# A nanobody on the helical face of hemerythrin

The surface this nanobody covers on hemerythrin from *Magelona berkeleyi* is made of helices and their adjoining loops. Leucine, alanine and phenylalanine side chains form a largely nonpolar patch, bordered by polar and charged residues.

Target sequence: MPSYKCPEPYVWDCSFRTFYQQIDEDHKGLFLATFTVAAFPFSKSALKNLNAVMIQHFVNEENIMKRAEYVGFPEHKKIHDEFLAKLAGFSCPVGQGDIDFAKQWLVDHVKNIDFKYKRQL

Starting nanobody: EVQLVESGGGLVQAGDSLRLSCTASGRTSSILLMAWFRQAPGKEREFVSVIAPVFGVTDYADSVRGRFSISADSAKNTVYLQMNSLKPEDTAVYYCAVMNALYDRGTRKPEHYSHWGQGTQVTVSS

All structures and binding outcomes here are computational predictions, and none has been measured. Residues are numbered sequentially along each chain, without an antibody numbering scheme.

At the start, the binder's CDR1 loop rests on target Val11, Phe35 and Phe40. CDR2 covers target Leu32, Thr36 and Phe40, while CDR3 reaches target Pro9, Ala39 and Gln96. Each variant is made from the best design so far and compared with it.

## CDR1 and the two phenylalanines

The prediction for L33F suggests poorer binding to the target. Binder Leu33 lies against target Phe35 and Phe40, and phenylalanine keeps both while adding Ala39. CDR2 gains contacts too, but binder Leu32 loses target Phe35. The ring may be too bulky to fit without displacing its neighbours, and leucine stays.

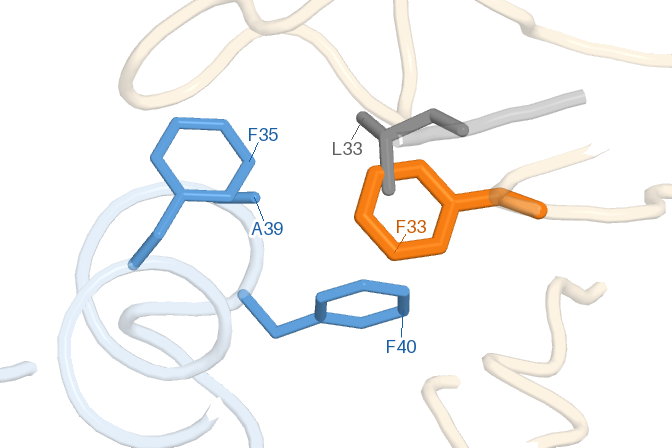
L33F beside target Phe35, Ala39 and Phe40, with the old side chain gray, the new one orange and target residues blue. Here and below, any dashes link polar atoms that lie close in one sampled model; a bond that most other predictions lack is treated as absent in the text.

## CDR3 and the charged border

Binding with L102D is predicted to improve. Binder Leu102 touches target Phe35 and Ala39, whereas aspartate sits against Pro9 and Phe35 and forms a salt bridge with target Lys103. That pairing appears to outweigh the like charge of nearby target Glu8. The mutation is carried forward.

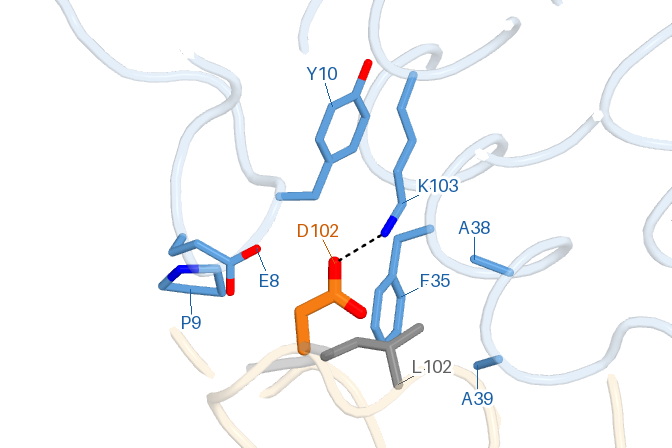
L102D among target Glu8, Pro9, Phe35, Ala39 and Lys103.

For D104N, the computed binding outlook is likely negative. Binder Asp104 touches target Ala38, hydrogen-bonds to Gln96 and pairs with Lys103, although it lies near target Asp100. Asparagine gives all this up and only grazes target Glu8. The two side chains are similar in size, so the charge probably holds this arrangement together. Aspartate stays.

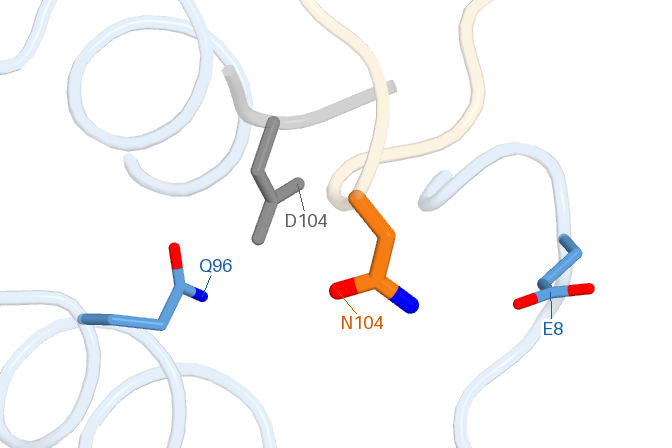
D104N with target Glu8 and Gln96, the old binder laid onto the new pose.

As modelled, N100Q likely has no effect on binding. Binder Asn100 only brushes target Pro9, and the longer glutamine does the same. Extending a neutral amide seems to offer nothing here, and the mutation is not kept.

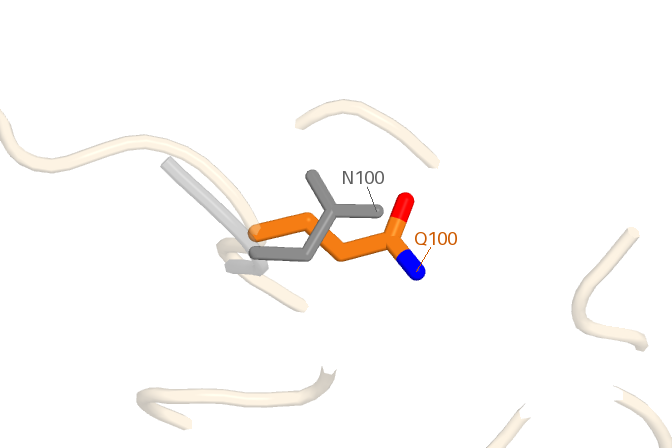
N100Q, with no target residue close enough to be drawn.

For the binder carrying N100E, predicted association is favored over the best design so far. Glutamate also scarcely reaches target Pro9, but contacts appear elsewhere: binder Leu32 meets target Pro9, binder Asp104 settles against target Gln96, and the backbones of binder Arg105 and target Ala38 form a hydrogen bond. Since glutamine brings no gain, the charge may be acting indirectly, perhaps on the shape of the loop. Glu100 is carried forward.

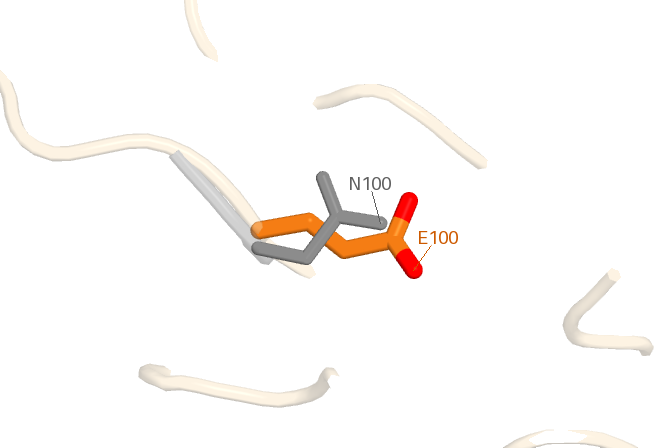
N100E, with no target residue near enough to appear.

## Around target Phe40 and Pro9

Swapped into the best design so far, D59L severely impairs predicted binding. Binder Asp59 rests against target Phe40, and with leucine the complex has no reliable predicted arrangement. A nonpolar side chain might seem a natural partner for the ring, but aspartate may serve a polar role that this contact does not reveal. It is retained.

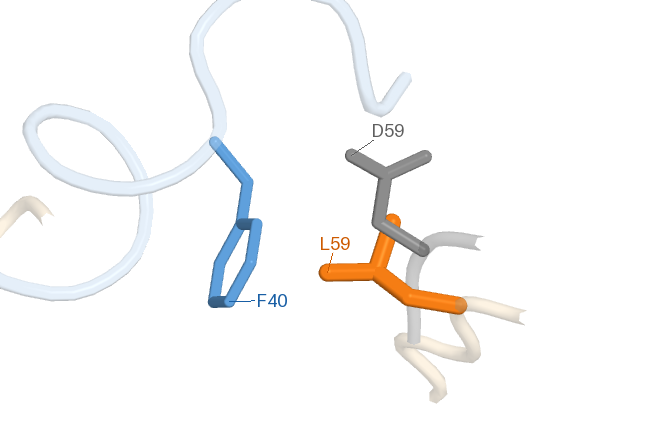
D59L beside target Phe40.

The calculation for D102L, a return to the original residue, suggests poorer binding. Leucine regains target Ala39 but loses Pro9 and the salt bridge to Lys103. Binder Leu32 also leaves target Pro9, and binder Asp104 lets go of target Gln96. This strengthens the inference that binder Asp102, which stays, supports a wider network of contacts.

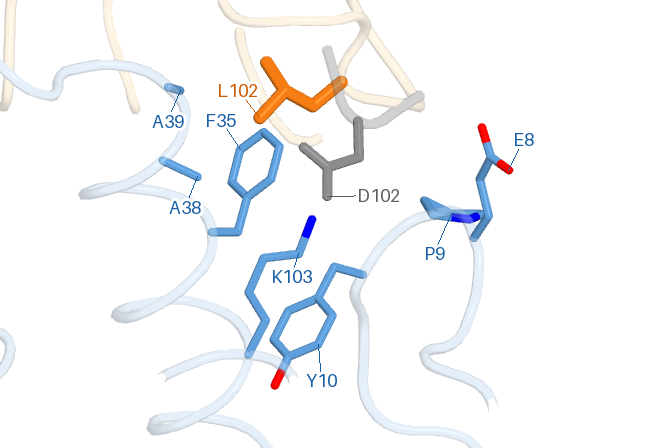
D102L among target Glu8, Pro9, Phe35, Ala39 and Lys103.

Binding with V50I is expected to worsen sharply. Binder Val50 contacts target Phe40, while the isoleucine variant cannot be placed on the target with confidence. The side chain grows by only one carbon, which suggests there is little spare room here. Valine stays.

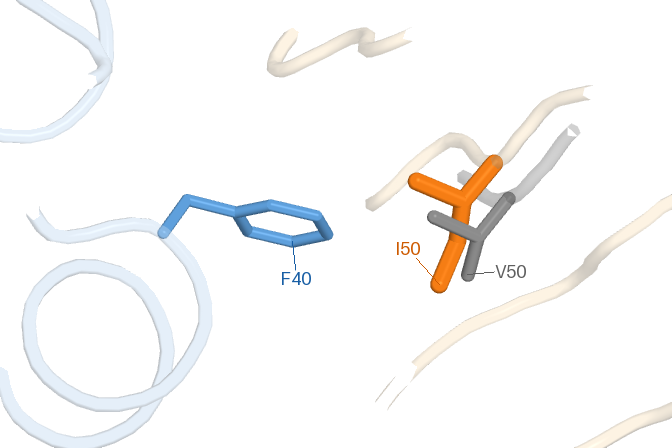
V50I beside target Phe40.

The predicted outlook for T107H is strongly negative. Binder Thr107 lies against target Ala39 and Phe40. Histidine keeps Phe40 and hydrogen-bonds to the Ala39 backbone, but target Gln96 loses its packing with binder Asp104 and its hydrogen bond with binder Arg105. Accommodating the ring may cost CDR3 more than the new bond returns, and the mutation is dropped.

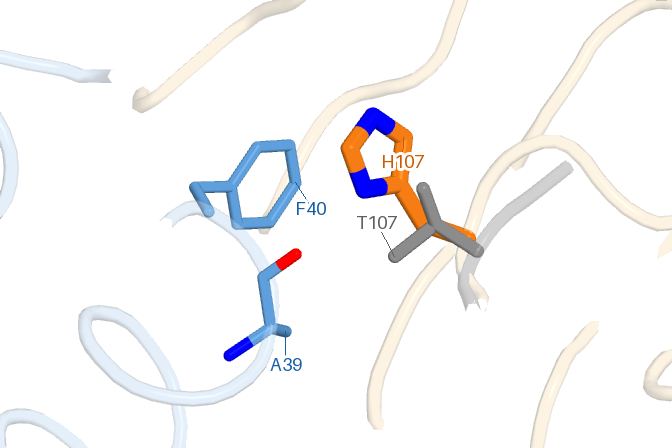
T107H with target Ala39 and Phe40.

By the model's account, A101P likely diminishes binding greatly. Binder Ala101 makes only glancing contact with target Pro9 and Phe35, yet proline leaves no dependable binding pose. Proline restricts the backbone and removes its amide hydrogen, so it may distort the loop just ahead of binder Asp102. Alanine stays.

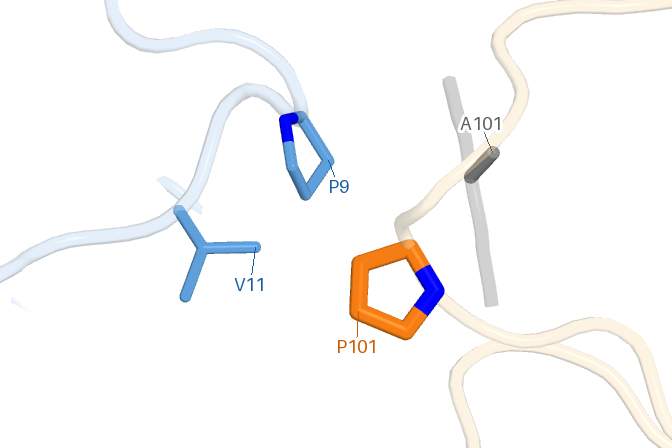
A101P near target Pro9 and Val11.

## CDR2 along the helix

For the binder carrying A52Q, computed association is strongly favored over the best design so far. Binder Ala52 touches target Phe40, whereas glutamine extends to Leu32 and Thr36 on the target helix. Binder Leu32 loses target Pro9, and binder Arg105 loses its hydrogen bond to target Gln96. The longer side chain plausibly fills enough space along the helix to outweigh both losses. Gln52 is carried forward.

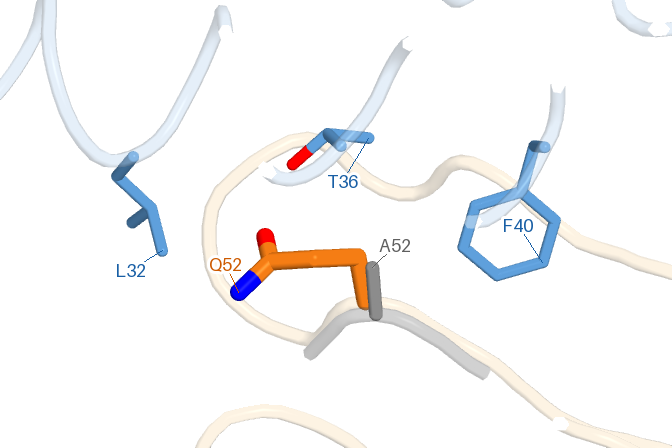
A52Q with target Leu32, Thr36 and Phe40.

Introduced into this design, F55I leaves predicted binding about the same. Binder Phe55 covers target Leu32, Ala33 and Asn49. Isoleucine keeps these and adds Thr36, while binder Leu32 regains target Pro9. A branched nonpolar group apparently serves as well as a ring, but with no clear gain, phenylalanine remains.

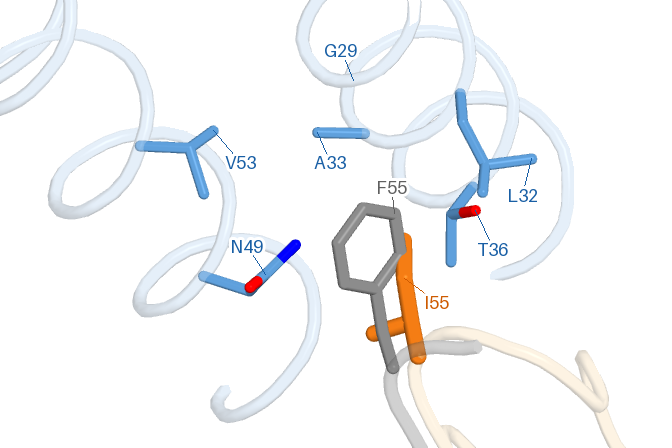
F55I among target Leu32, Ala33, Thr36 and Asn49.

## The target's Ala38 to Phe40 segment

Evaluating D59S suggests poorer binding in the model. Serine touches target Phe40 just as binder Asp59 does, so the contacts do not explain the loss. Both serine and leucine remove a negative charge and both fare worse, which hints that the carboxylate matters. Aspartate is kept.

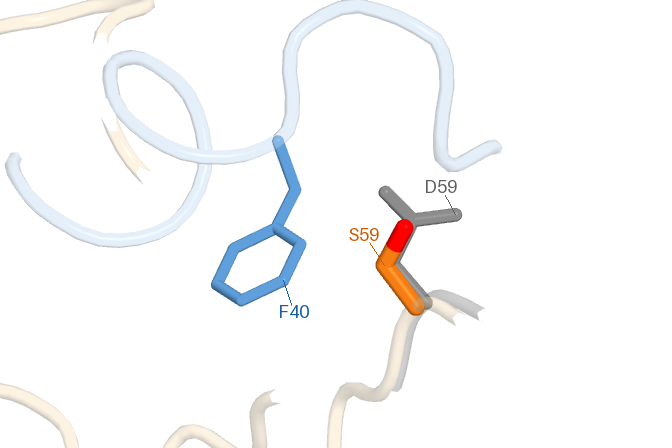
D59S beside target Phe40.

Binding with T107V is predicted to hold. Binder Thr107 touches target Ala39 in this design, and valine touches both Ala39 and Phe40. Valine has nearly the shape of threonine, so compactness, which histidine lacks, seems more important than the hydroxyl. The mutation is not carried forward.

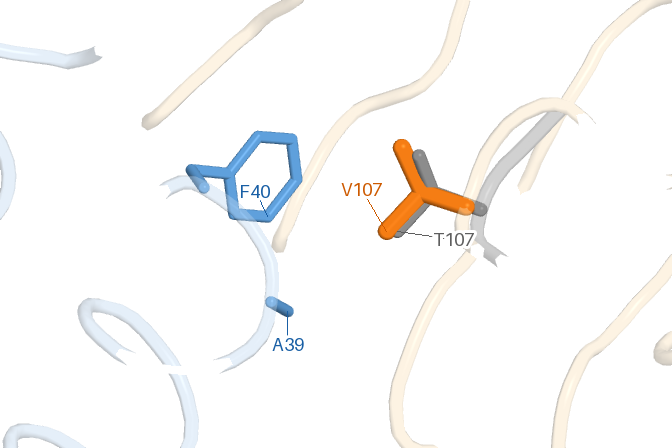
T107V with target Ala39 and Phe40.

For R105G, the modelled binding outlook is likely positive. By this stage binder Arg105 has no persistent contact with the target. Glycine makes a backbone-to-backbone hydrogen bond with target Ala38, and binder Asp104 comes to rest on the same residue. Shedding a long side chain and freeing the backbone may let the loop sit closer. Gly105 is adopted.

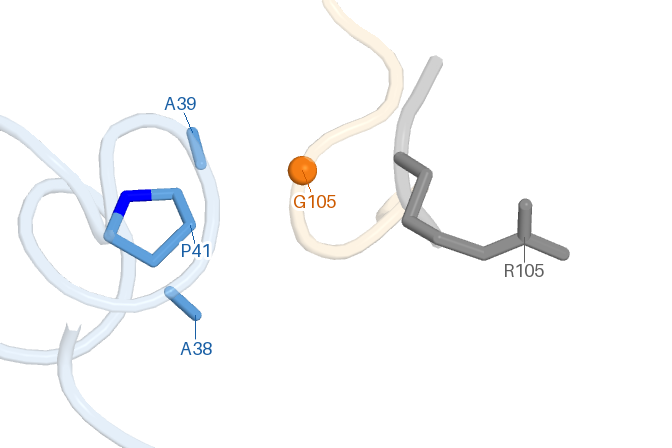
R105G near target Ala38, Ala39 and Pro41.

## Across the nonpolar patch

According to the model, L33F, tried again in this changed background, likely diminishes binding greatly. As before, phenylalanine adds target Ala39 to leucine's contacts with Phe35 and Phe40. This time binder Asp104 loses target Ala38 and its hydrogen bond to Gln96, and it also moves away from target Asp100. The extra bulk again seems to disturb other parts of the binder, and leucine stays.

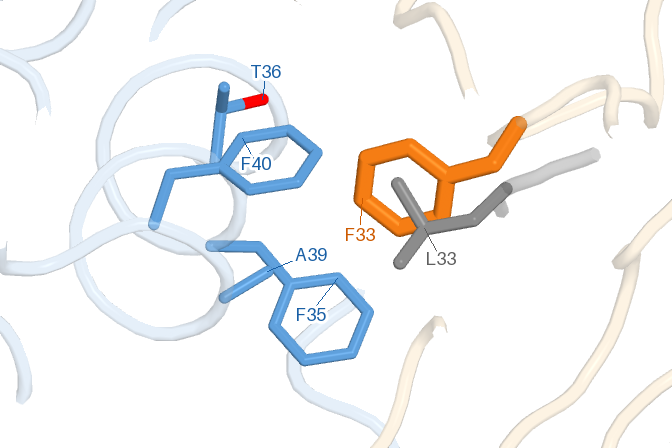
L33F among target Phe35, Thr36, Ala39 and Phe40.

For the binder carrying V57K, predicted association is strongly disfavored relative to the best design so far. Binder Val57 nestles among target Thr36, Phe40 and Ala46, and no convincing complex emerges with lysine. A long, charged side chain is probably hard to bury in this mostly nonpolar recess. Valine is retained.

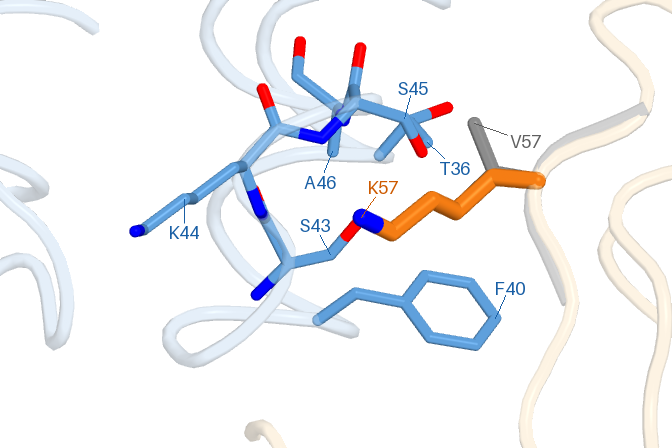
V57K laid onto the earlier design's pose, near target Thr36, Phe40, Lys44 and Ala46.

Placed in the best design so far, F55D greatly impairs computed binding. Aspartate keeps none of binder Phe55's contacts with target Leu32, Ala33 and Asn49, and finds no stable replacement. The binder shifts, and its Asp104 leaves target Ala38, Gln96 and Asp100. Given that isoleucine is tolerated, the likely cause is the exchange of nonpolar bulk for a small charged group. The mutation is dropped.

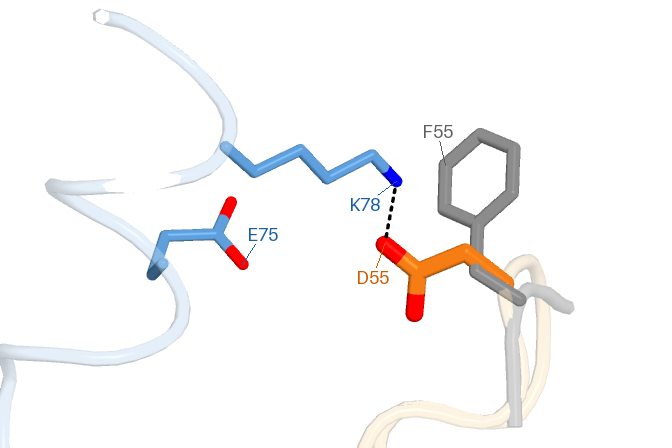
F55D with target Glu75 and Lys78, the old binder laid onto the new pose.

## The interface as a whole

The best design overall carries A52Q, N100E, L102D and R105G. Its interface is modelled with confidence, and it is predicted to bind far better than the starting nanobody.

Final sequence: EVQLVESGGGLVQAGDSLRLSCTASGRTSSILLMAWFRQAPGKEREFVSVIQPVFGVTDYADSVRGRFSISADSAKNTVYLQMNSLKPEDTAVYYCAVMEADYDGGTRKPEHYSHWGQGTQVTVSS

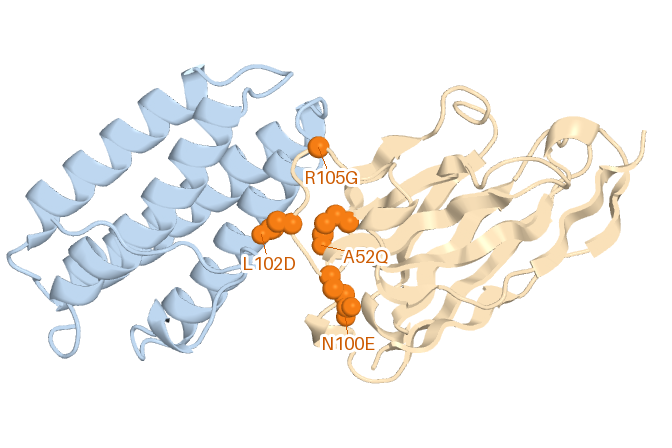
The final complex, with the target pale blue, the binder pale orange and the side chains that differ from the start as orange spheres.

Over the nonpolar patch, the predictions favor closely fitted side chains. Binder Leu33, Val50 and Val57 meet target Phe40 and do better than the larger replacements tried. Along the helix, glutamine at binder position 52 supplies the reach to target Leu32 and Thr36, while position 55 suits a substantial nonpolar group, either phenylalanine or isoleucine. Aspartate is preferred at binder position 59, though the reason is uncertain.

At the charged border, the predictions favor an acidic CDR3. Binder Asp104 pairs with target Lys103 and hydrogen-bonds to Gln96. Binder Asp102, which pairs with that lysine in earlier designs, ends up against target Pro9 and Phe35 with a hydrogen bond to the Tyr10 backbone. Binder Glu100 appears to help indirectly. Small residues complete the loop, with alanine at 101, glycine at 105 bonding to the backbone of target Ala38, and threonine or valine at 107.

The predictions disfavor extra bulk at binder positions 33, 50 and 107, proline at 101, aspartate at 55, lysine at 57, and loss of the carboxylates at 59, 102 and 104. On this surface, a new contact is best judged together with what it displaces elsewhere.